# Shaping a minibinder against adenylate kinase

The target is adenylate kinase from a Chloroflexota bacterium.

Target sequence: MGLQPRDDVVLLLGAPGSGKGTQARFLADTLGIPHIASGDLLRDHRGRGTALGHAAQTYMDRGDLVPDSLVVDMICARMNEPDACRGALLDGFPRTVAQDQALGDRLAVRGSGVRAAIYFEVPLEVLIDRLAGRWLCRRCQASYHEVYRQPERNGTCDRCQGELYQRSDDKREVVANRVSVYLRDTLPVVERYEQRGLLRRIDGDRPIEVVRDALRSALELHAEVAA

Starting binder sequence: SRVLDTFSDGEEKKDFEEFVEKLKEKAKEKPITASDFKRVLRSFAQFQDSFTLSEINYYFSELSEEEWEDILKEVLSQ

Predicted starting complex, target first:
Amino acid sequence: MGLQPRDDVVLLLGAPGSGKGTQARFLADTLGIPHIASGDLLRDHRGRGTALGHAAQTYMDRGDLVPDSLVVDMICARMNEPDACRGALLDGFPRTVAQDQALGDRLAVRGSGVRAAIYFEVPLEVLIDRLAGRWLCRRCQASYHEVYRQPERNGTCDRCQGELYQRSDDKREVVANRVSVYLRDTLPVVERYEQRGLLRRIDGDRPIEVVRDALRSALELHAEVAA
Amino acid sequence: SRVLDTFSDGEEKKDFEEFVEKLKEKAKEKPITASDFKRVLRSFAQFQDSFTLSEINYYFSELSEEEWEDILKEVLSQ
Repeated sequence: MGLQPRDDVVLLLGAPGSGKGTQARFLADTLGIPHIASGDLLRDHRGRGTALGHAAQTYMDRGDLVPDSLVVDMICARMNEPDACRGALLDGFPRTVAQDQALGDRLAVRGSGVRAAIYFEVPLEVLIDRLAGRWLCRRCQASYHEVYRQPERNGTCDRCQGELYQRSDDKREVVANRVSVYLRDTLPVVERYEQRGLLRRIDGDRPIEVVRDALRSALELHAEVAA
Repeated sequence: SRVLDTFSDGEEKKDFEEFVEKLKEKAKEKPITASDFKRVLRSFAQFQDSFTLSEINYYFSELSEEEWEDILKEVLSQ
């Protein structure tokens, strides 16, 4: 029954600290599609020994950027795996308009496309608060936050008693600059999907369950339209 | 250093450790310049999450060649 979506890709968009990673498993499970994260893409291809993974590694070994067309080929090859027969949830790509154009062109060739772009929106000050103040254990890498997840003993890891250290760039100004660079590159992609009527804005500055309810509503609205 | 801190936890740590081991092997064959290091690091960063990529892009715009030389020495010494 019989309605297979022609547009089978869902995008996850959001700044660092927006909470999109927290929701990715919920979304993948709810939609019945794999979460394809840019951070895992190369590992997946290398683990399978694919020709595309070897080609990408050749660029990387030379210190050359991997072309957007090759990254898109890697995404499409991953989408040909059995677990992606109903589509894919893409995270971390596209990050720029040029990458979005490359993705769209290739999806169109395979008779596919983006059906929705989910944008996790969080005010800049909240993003900075979430990203500043992190502390890590030097020994076991357990993560702490000076406000939201404090260790029982200051400076000492609860798990292994190792020394806690703060990343050298955790100061608010540095964090703010990094978030701003991300937004400058990514907001034009968000605007493109809004203009196409495919954007779903999610208030990421809400409790996890409220965000999940909003996602259910956004997905059900899209499904009702497709039916 | 800040570059090392960027890759200090999670799945990215394992990927970075592998990247560093390959870099060390290349360094045994011939000296690696800071320019070479930046090129291979940029290519490596393409496949990292958005925060990591943003951090590395920020460092490419803001750090001096001398700072990159110090970072490279630190990376090769770990």

All structures and binding effects described here are predicted by computation, and none has been measured.

## Around the target's Pro16, Lys20 and Arg95

What does Phe51→Gly do to the binder, removing a ring that rests against the target's Pro16, Leu131 and Arg178?

Result: Predicted binding is essentially unchanged, and the starting design stays. Glycine only grazes target Pro16 and Arg178, so the ring's packing seems to add little in this setting.

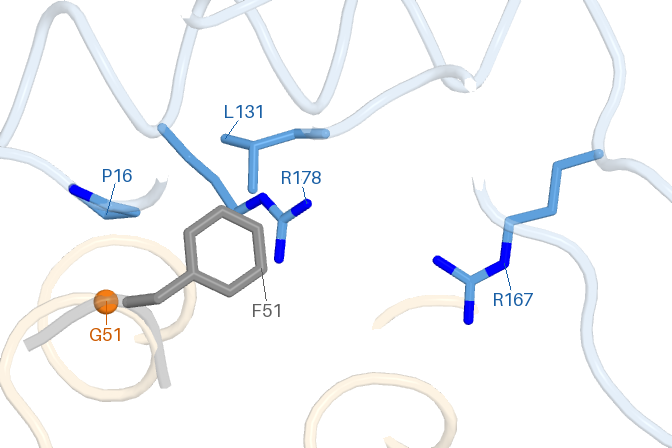
Phe51→Gly near target Pro16, Leu131 and Arg178, with the old side chain gray, the new one orange and target residues blue. The close-ups each come from a single predicted structure, whose polar contacts are dashed; a bond that most other predictions lack is treated as absent in the text.

How does Gln46→Tyr/Glu55→Pro fare? The glutamine lies against target Leu65 and hydrogen-bonds to Val66 and Arg95, while the glutamate forms salt bridges with target Arg167 and Arg178.

Result: The design ranks lower and is dropped. It cannot be placed reliably on the target. Tyrosine may not fit the glutamine's site, and proline may distort the binder's fourth helix, but their effects cannot be separated.

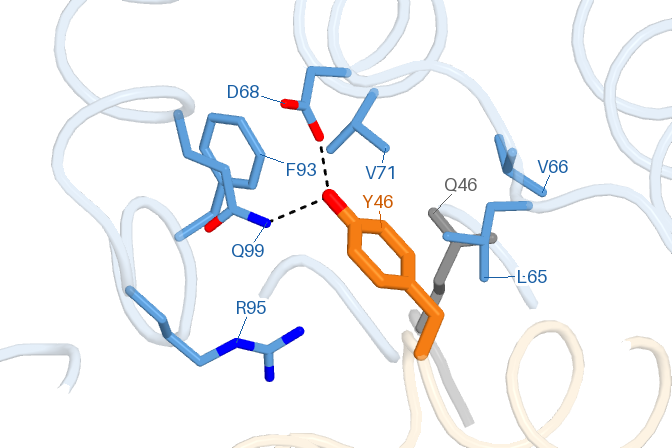
Gln46→Tyr with target Leu65, Val66 and Arg95.

What happens with Ser50→Glu, where the binder's serine sits against target Tyr182?

Result: The modelled interaction gets much stronger, making this the best design so far. Glu50 forms a salt bridge with target Lys20, hydrogen-bonds to Tyr182 and the Gly92 backbone, and lies against Arg95. The longer, acidic side chain reaches positive partners that serine cannot, which probably outweighs the nearby negative charge of target Asp91.

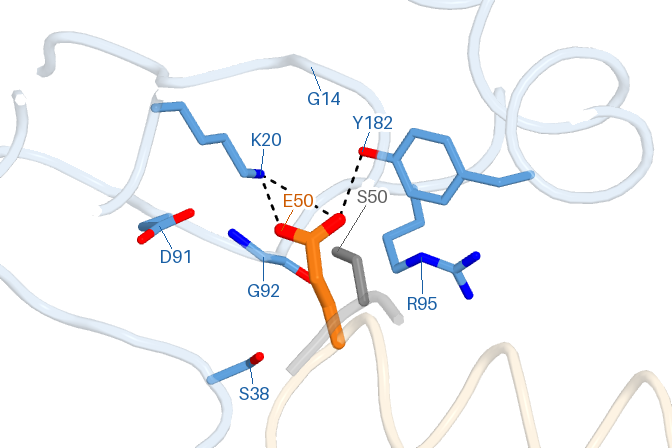
Ser50→Glu among target Lys20, Gly92, Arg95 and Tyr182.

With Glu50 in place, what comes of Thr6→Ile/Phe51→Tyr? The threonine brushes target Arg167 and Asp169, and the phenylalanine now touches target Ala15, Pro16, Lys20 and Tyr182.

Result: This design is predicted to bind worse and is set aside. The binder shifts, Tyr51 settles against target Leu131, and Ile6 finds no steady partner. The binder's Glu55 also loses its salt bridge to target Arg167. The shift may explain the loss, though either mutation could cause it.

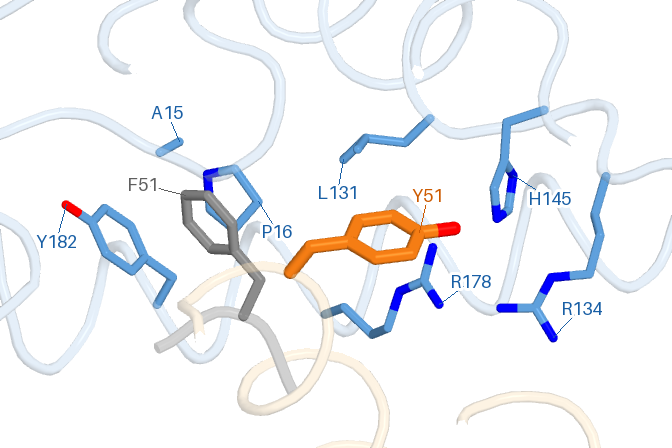
Phe51→Tyr with target Ala15, Pro16, Leu131 and Tyr182.

## The rim of the interface

What does Thr6→Ile do alone, given the threonine's faint contact with target Arg167 and Asp169?

Result: Predicted binding is sharply reduced, with no dependable model of the complex, and Thr6 stays. Such light contacts do not explain so large a change.

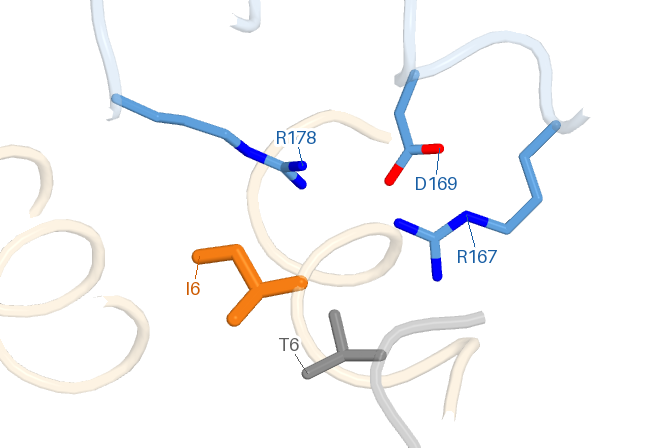
Thr6→Ile beside target Arg167 and Asp169.

The binder's Arg42 leans on target Leu65. What is the effect of Arg42→Lys?

Result: The design ranks about level with the best design so far and is not adopted. Lysine leans on the same leucine, probably because both side chains offer a long hydrocarbon stem.

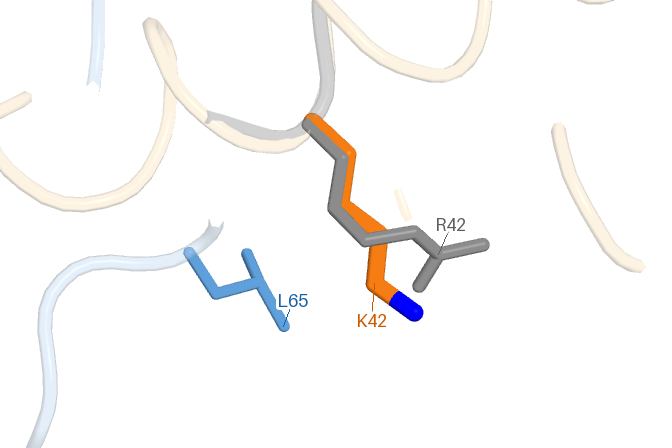
Arg42→Lys next to target Leu65.

And Leu53→His, at a binder position that only just reaches target Arg95?

Result: Predicted binding is improved, and the mutation is carried forward. His53 lies against target Arg95 and hydrogen-bonds to it, while binder Glu11 gains a salt bridge with target Arg43. A polar ring plausibly suits the arginine better than a purely nonpolar side chain.

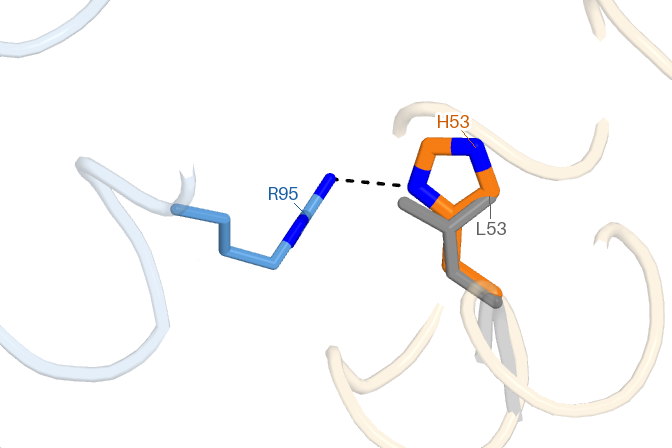
Leu53→His next to target Arg95.

## The target surface from Leu42 to Met74

What follows from Ser43→Phe, when the binder's serine hydrogen-bonds to the backbone of target Asp64?

Result: The design is far inferior by the score and is discarded. No trustworthy binding position emerges. Serine sits close to the target's main chain, where a large ring probably has no room.

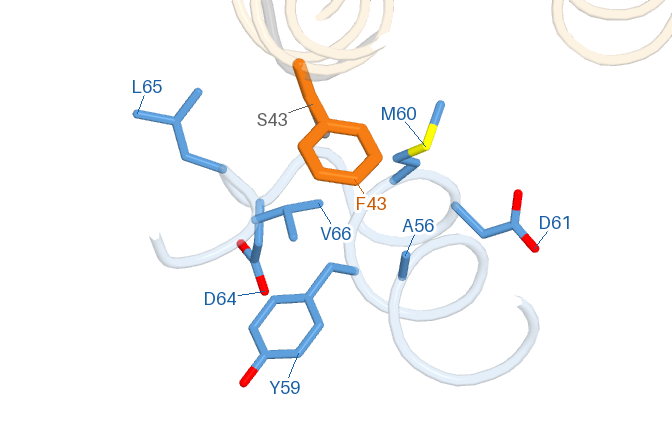
Ser43→Phe, laid onto the earlier design's pose, with target Met60, Asp64 and Leu65.

The binder's Arg39 hydrogen-bonds to the backbone of target Arg62 and Gly63. How does Arg39→Ile compare?

Result: The modelled interaction gets much weaker, so the arginine stays. Isoleucine merely skims target Gly63, Asp64 and Leu65. Its short, nonpolar side chain cannot donate hydrogen bonds to this loop, a likely reason for the drop.

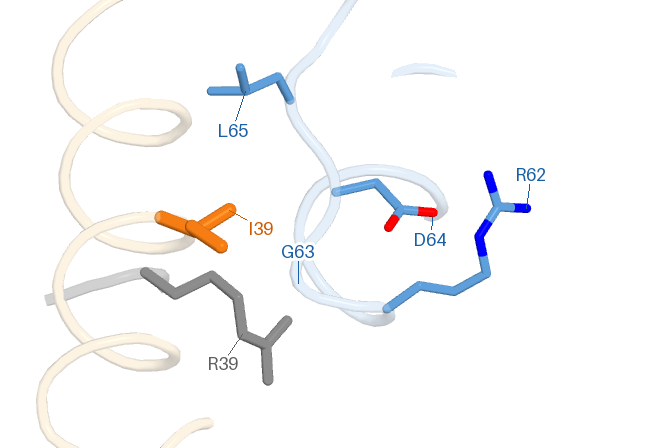
Arg39→Ile along target Arg62, Gly63, Asp64 and Leu65.

What about Phe47→Asn, changing a binder ring surrounded by target Leu42, Ala56, Met60, Val66, Val71 and Met74?

Result: It ranks far lower and is rejected, with the binder's placement left uncertain. These target residues make a hydrophobic pocket, which a small polar amide would probably fill poorly.

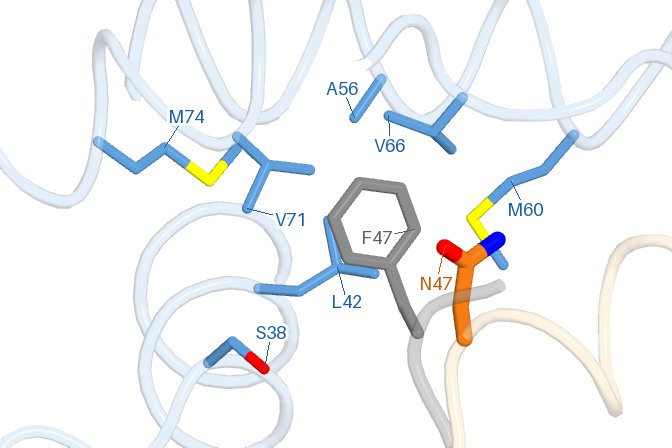
Phe47→Asn among target Leu42, Ala56, Met60, Val66, Val71 and Met74.

The binder's Glu18 forms a salt bridge with target Arg46. What does Glu18→Phe bring?

Result: The design is predicted to bind much worse and is not kept. The ring rests on Arg46 but cannot pair with its charge. Farther away, binder Glu50 loses its hydrogen bonds to target Gly92 and Tyr182, so the cost may extend beyond the salt bridge.

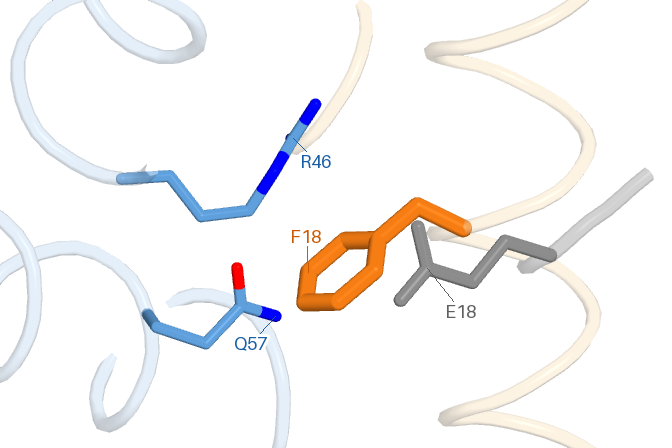
Glu18→Phe near target Arg46 and Gln57.

## The target's loops

How does Val40→Tyr/Phe51→Tyr perform? The valine touches target Gly63, and the phenylalanine sits against target Ala15, Pro16, Lys20 and Tyr182.

Result: It ranks higher and becomes the best design so far. Tyr40 covers target Arg62 as well as Gly63. Tyr51 keeps most of the old packing and hydrogen-bonds to target Lys20 and the backbone of Gly14 and Ala15. Either tyrosine could supply the gain, and since Tyr51 also appears in a lower-ranked design with Ile6, any benefit from it seems to depend on context.

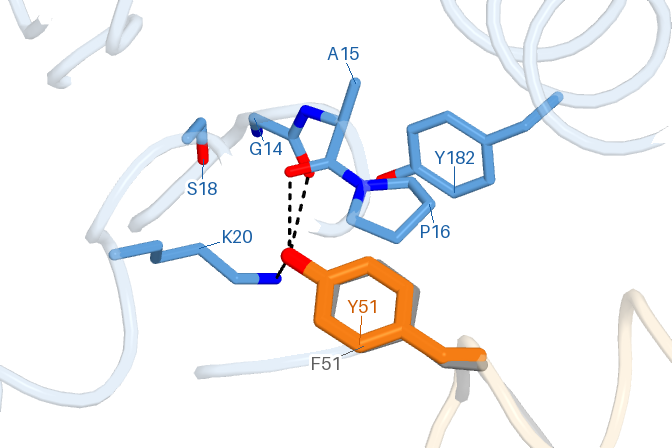
Phe51→Tyr with target Gly14, Ala15, Pro16, Lys20 and Tyr182.

What does Arg2→Lys/Arg42→Tyr change? The binder's Arg2 lightly touches target Ser168 and Asp169, and its Arg42 rests on target Leu65.

Result: Predicted binding is greatly reduced, and both arginines stay. Lys2 has no lasting contact, while Tyr42 still meets Leu65. Binder Glu50 loses its hydrogen bond to target Tyr182, and Tyr51 loses those to the target backbone. The pair may unsettle the binder's seating, but neither mutation can be singled out.

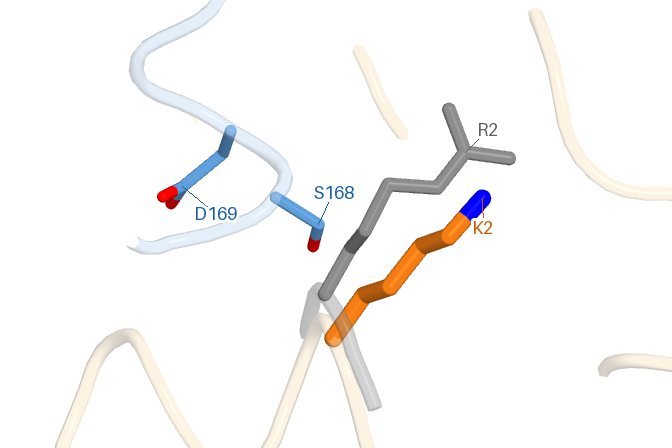
Arg2→Lys near target Ser168 and Asp169.

How about Thr6→Ile/Ser43→Ala? The threonine grazes target Arg167 and Asp169, while the serine touches target Met60 and hydrogen-bonds to the Asp64 backbone.

Result: Predicted binding is about the same, and the pair is not taken up. Ala43 keeps the Met60 contact without the hydrogen bond, suggesting that small size matters more here than the hydroxyl. Ile6 has no stable contact, and why it is tolerated now but costly earlier is unclear.

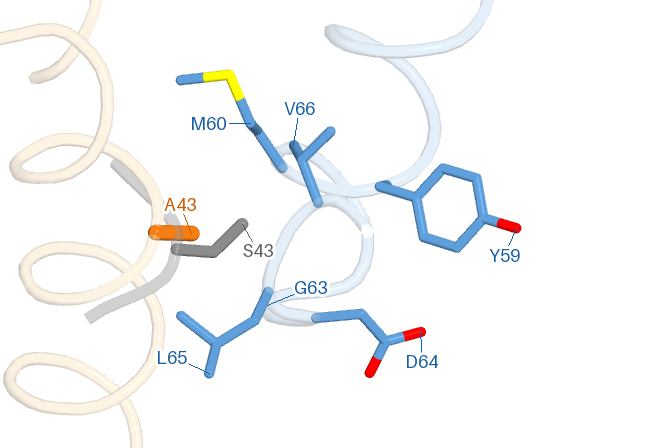
Ser43→Ala with target Met60, Gly63 and Asp64.

## Charged patches and their neighbours

What is the outcome of Asp15→Gln/Glu55→Tyr? The aspartate forms a salt bridge with target Arg43, and the glutamate pairs with target Arg167 and Arg178 while lying near the like-charged Asp169.

Result: The modelled interaction gets weaker, so neither mutation is kept. Gln15 hardly reaches target Gly39 and Arg43, and Tyr55 lies against target Val174 and Arg178. Giving up charge pairing at both sites with only packing in return may be the cost, though each site's share is unknown.

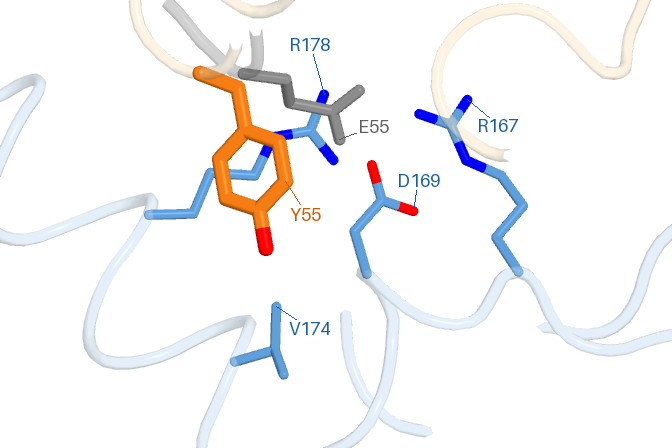
Glu55→Tyr among target Arg167, Asp169, Val174 and Arg178.

What does Ser54→Arg/Glu55→Ser do, with the serine just brushing target Tyr182 and the glutamate still paired with target Arg167 and Arg178 near Asp169?

Result: The design is superior by the score, and both mutations go forward. Arg54 hydrogen-bonds to the backbone of target Arg95 and stretches along Tyr182, Asp185 and Thr186. Ser55 gives up the salt bridges but hydrogen-bonds to target Arg178 and removes the like charge beside Asp169. Added reach and reduced repulsion could both contribute.

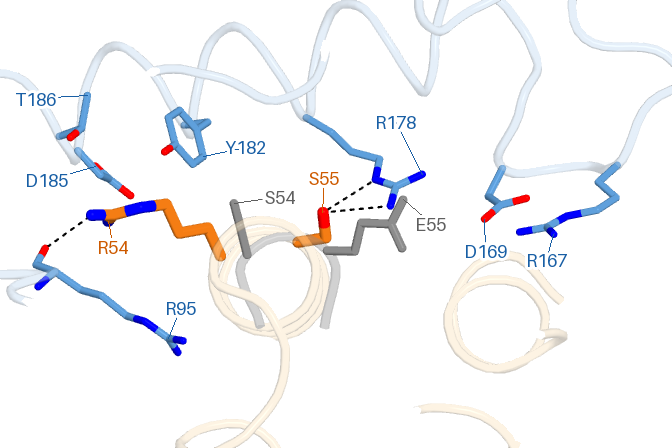
Ser54→Arg/Glu55→Ser with target Arg95, Asp169, Arg178, Tyr182, Asp185 and Thr186.

The binder's Ser8 hydrogen-bonds to target Arg167, and its Ser55 to target Arg178. How does Ser8→His/Ser55→Pro turn out?

Result: It is predicted to bind far worse and is dropped. His8 holds no steady contact, and Pro55 touches target Asp169 and Arg178 without a hydrogen bond. Binder Arg2 also loses contacts. The missing hydrogen bonds or a proline-strained helix could be responsible, but Pro55 has only appeared alongside other mutations.

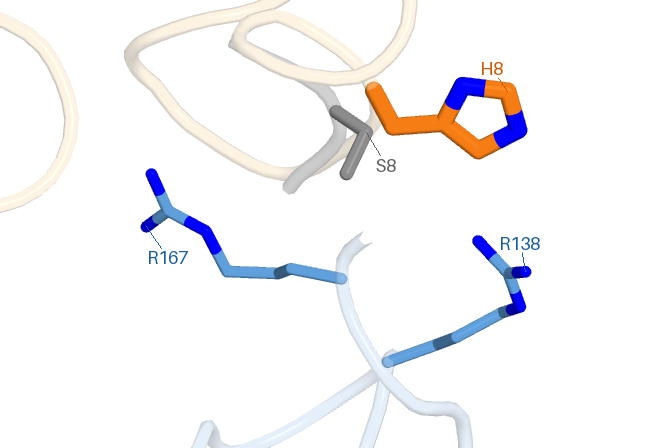
Ser8→His near target Arg138 and Arg167.

What results from Ser1→Tyr/Ser43→Thr, where the binder's Ser1 skims target Ser168 and its Ser43 hydrogen-bonds to the backbone of target Asp64?

Result: The design ranks much lower, and both serines remain. Tyr1 finds no regular partner. Thr43 presses against target Met60, Gly63, Asp64 and Leu65 but lacks the hydrogen bond. Crowding would fit the outcomes with alanine and phenylalanine here, although Tyr1 may contribute.

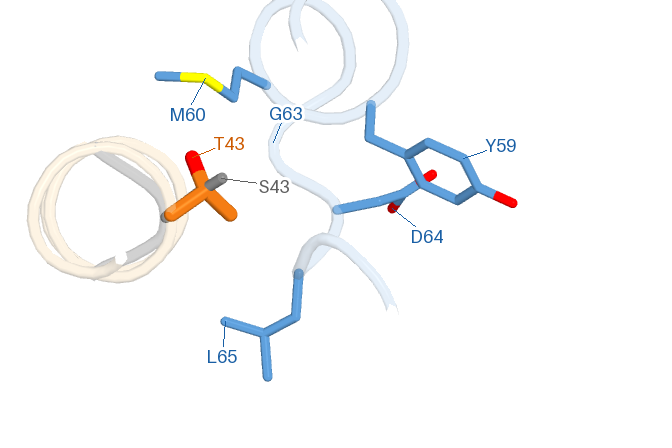
Ser43→Thr with target Met60, Gly63, Asp64 and Leu65.

## What the predictions favor

The best design overall carries Val40→Tyr/Ser50→Glu/Phe51→Tyr/Leu53→His/Ser54→Arg/Glu55→Ser. It ranks far above the start, with a confidently predicted interface.

Final binder sequence: SRVLDTFSDGEEKKDFEEFVEKLKEKAKEKPITASDFKRYLRSFAQFQDEYTHRSINYYFSELSEEEWEDILKEVLSQ

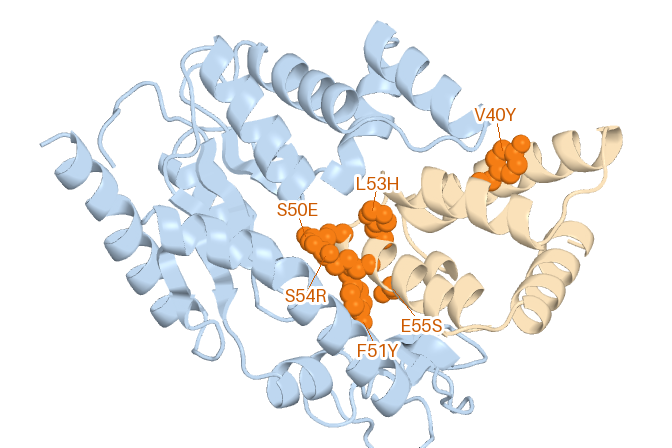
The whole final complex, with the target pale blue, the binder pale orange and side chains that differ from the start as orange spheres.

The predictions favor a large hydrophobic residue at binder position 47, filling the pocket around target Met60 and Val66. Along the adjoining target loop, they favor a long hydrogen-bond donor at binder position 39 and a small residue at 43. Elsewhere, they favor binder glutamates at 50 and 18, facing target Lys20 and Arg46, and a polar ring at 53 against target Arg95.

The binder's Tyr40 with Tyr51, and Arg54 with Ser55, are supported only as pairs. Position 51 tolerates glycine in the starting design, and in the final model Tyr51 simply rests on target Pro16 and Arg178.

The changes to avoid in the binder are bulk at 43, a small polar residue at 47, and nonpolar replacements at 18 or 39. Proline at 55 is suspect, and isoleucine at 6 is unreliable for reasons the contacts do not reveal.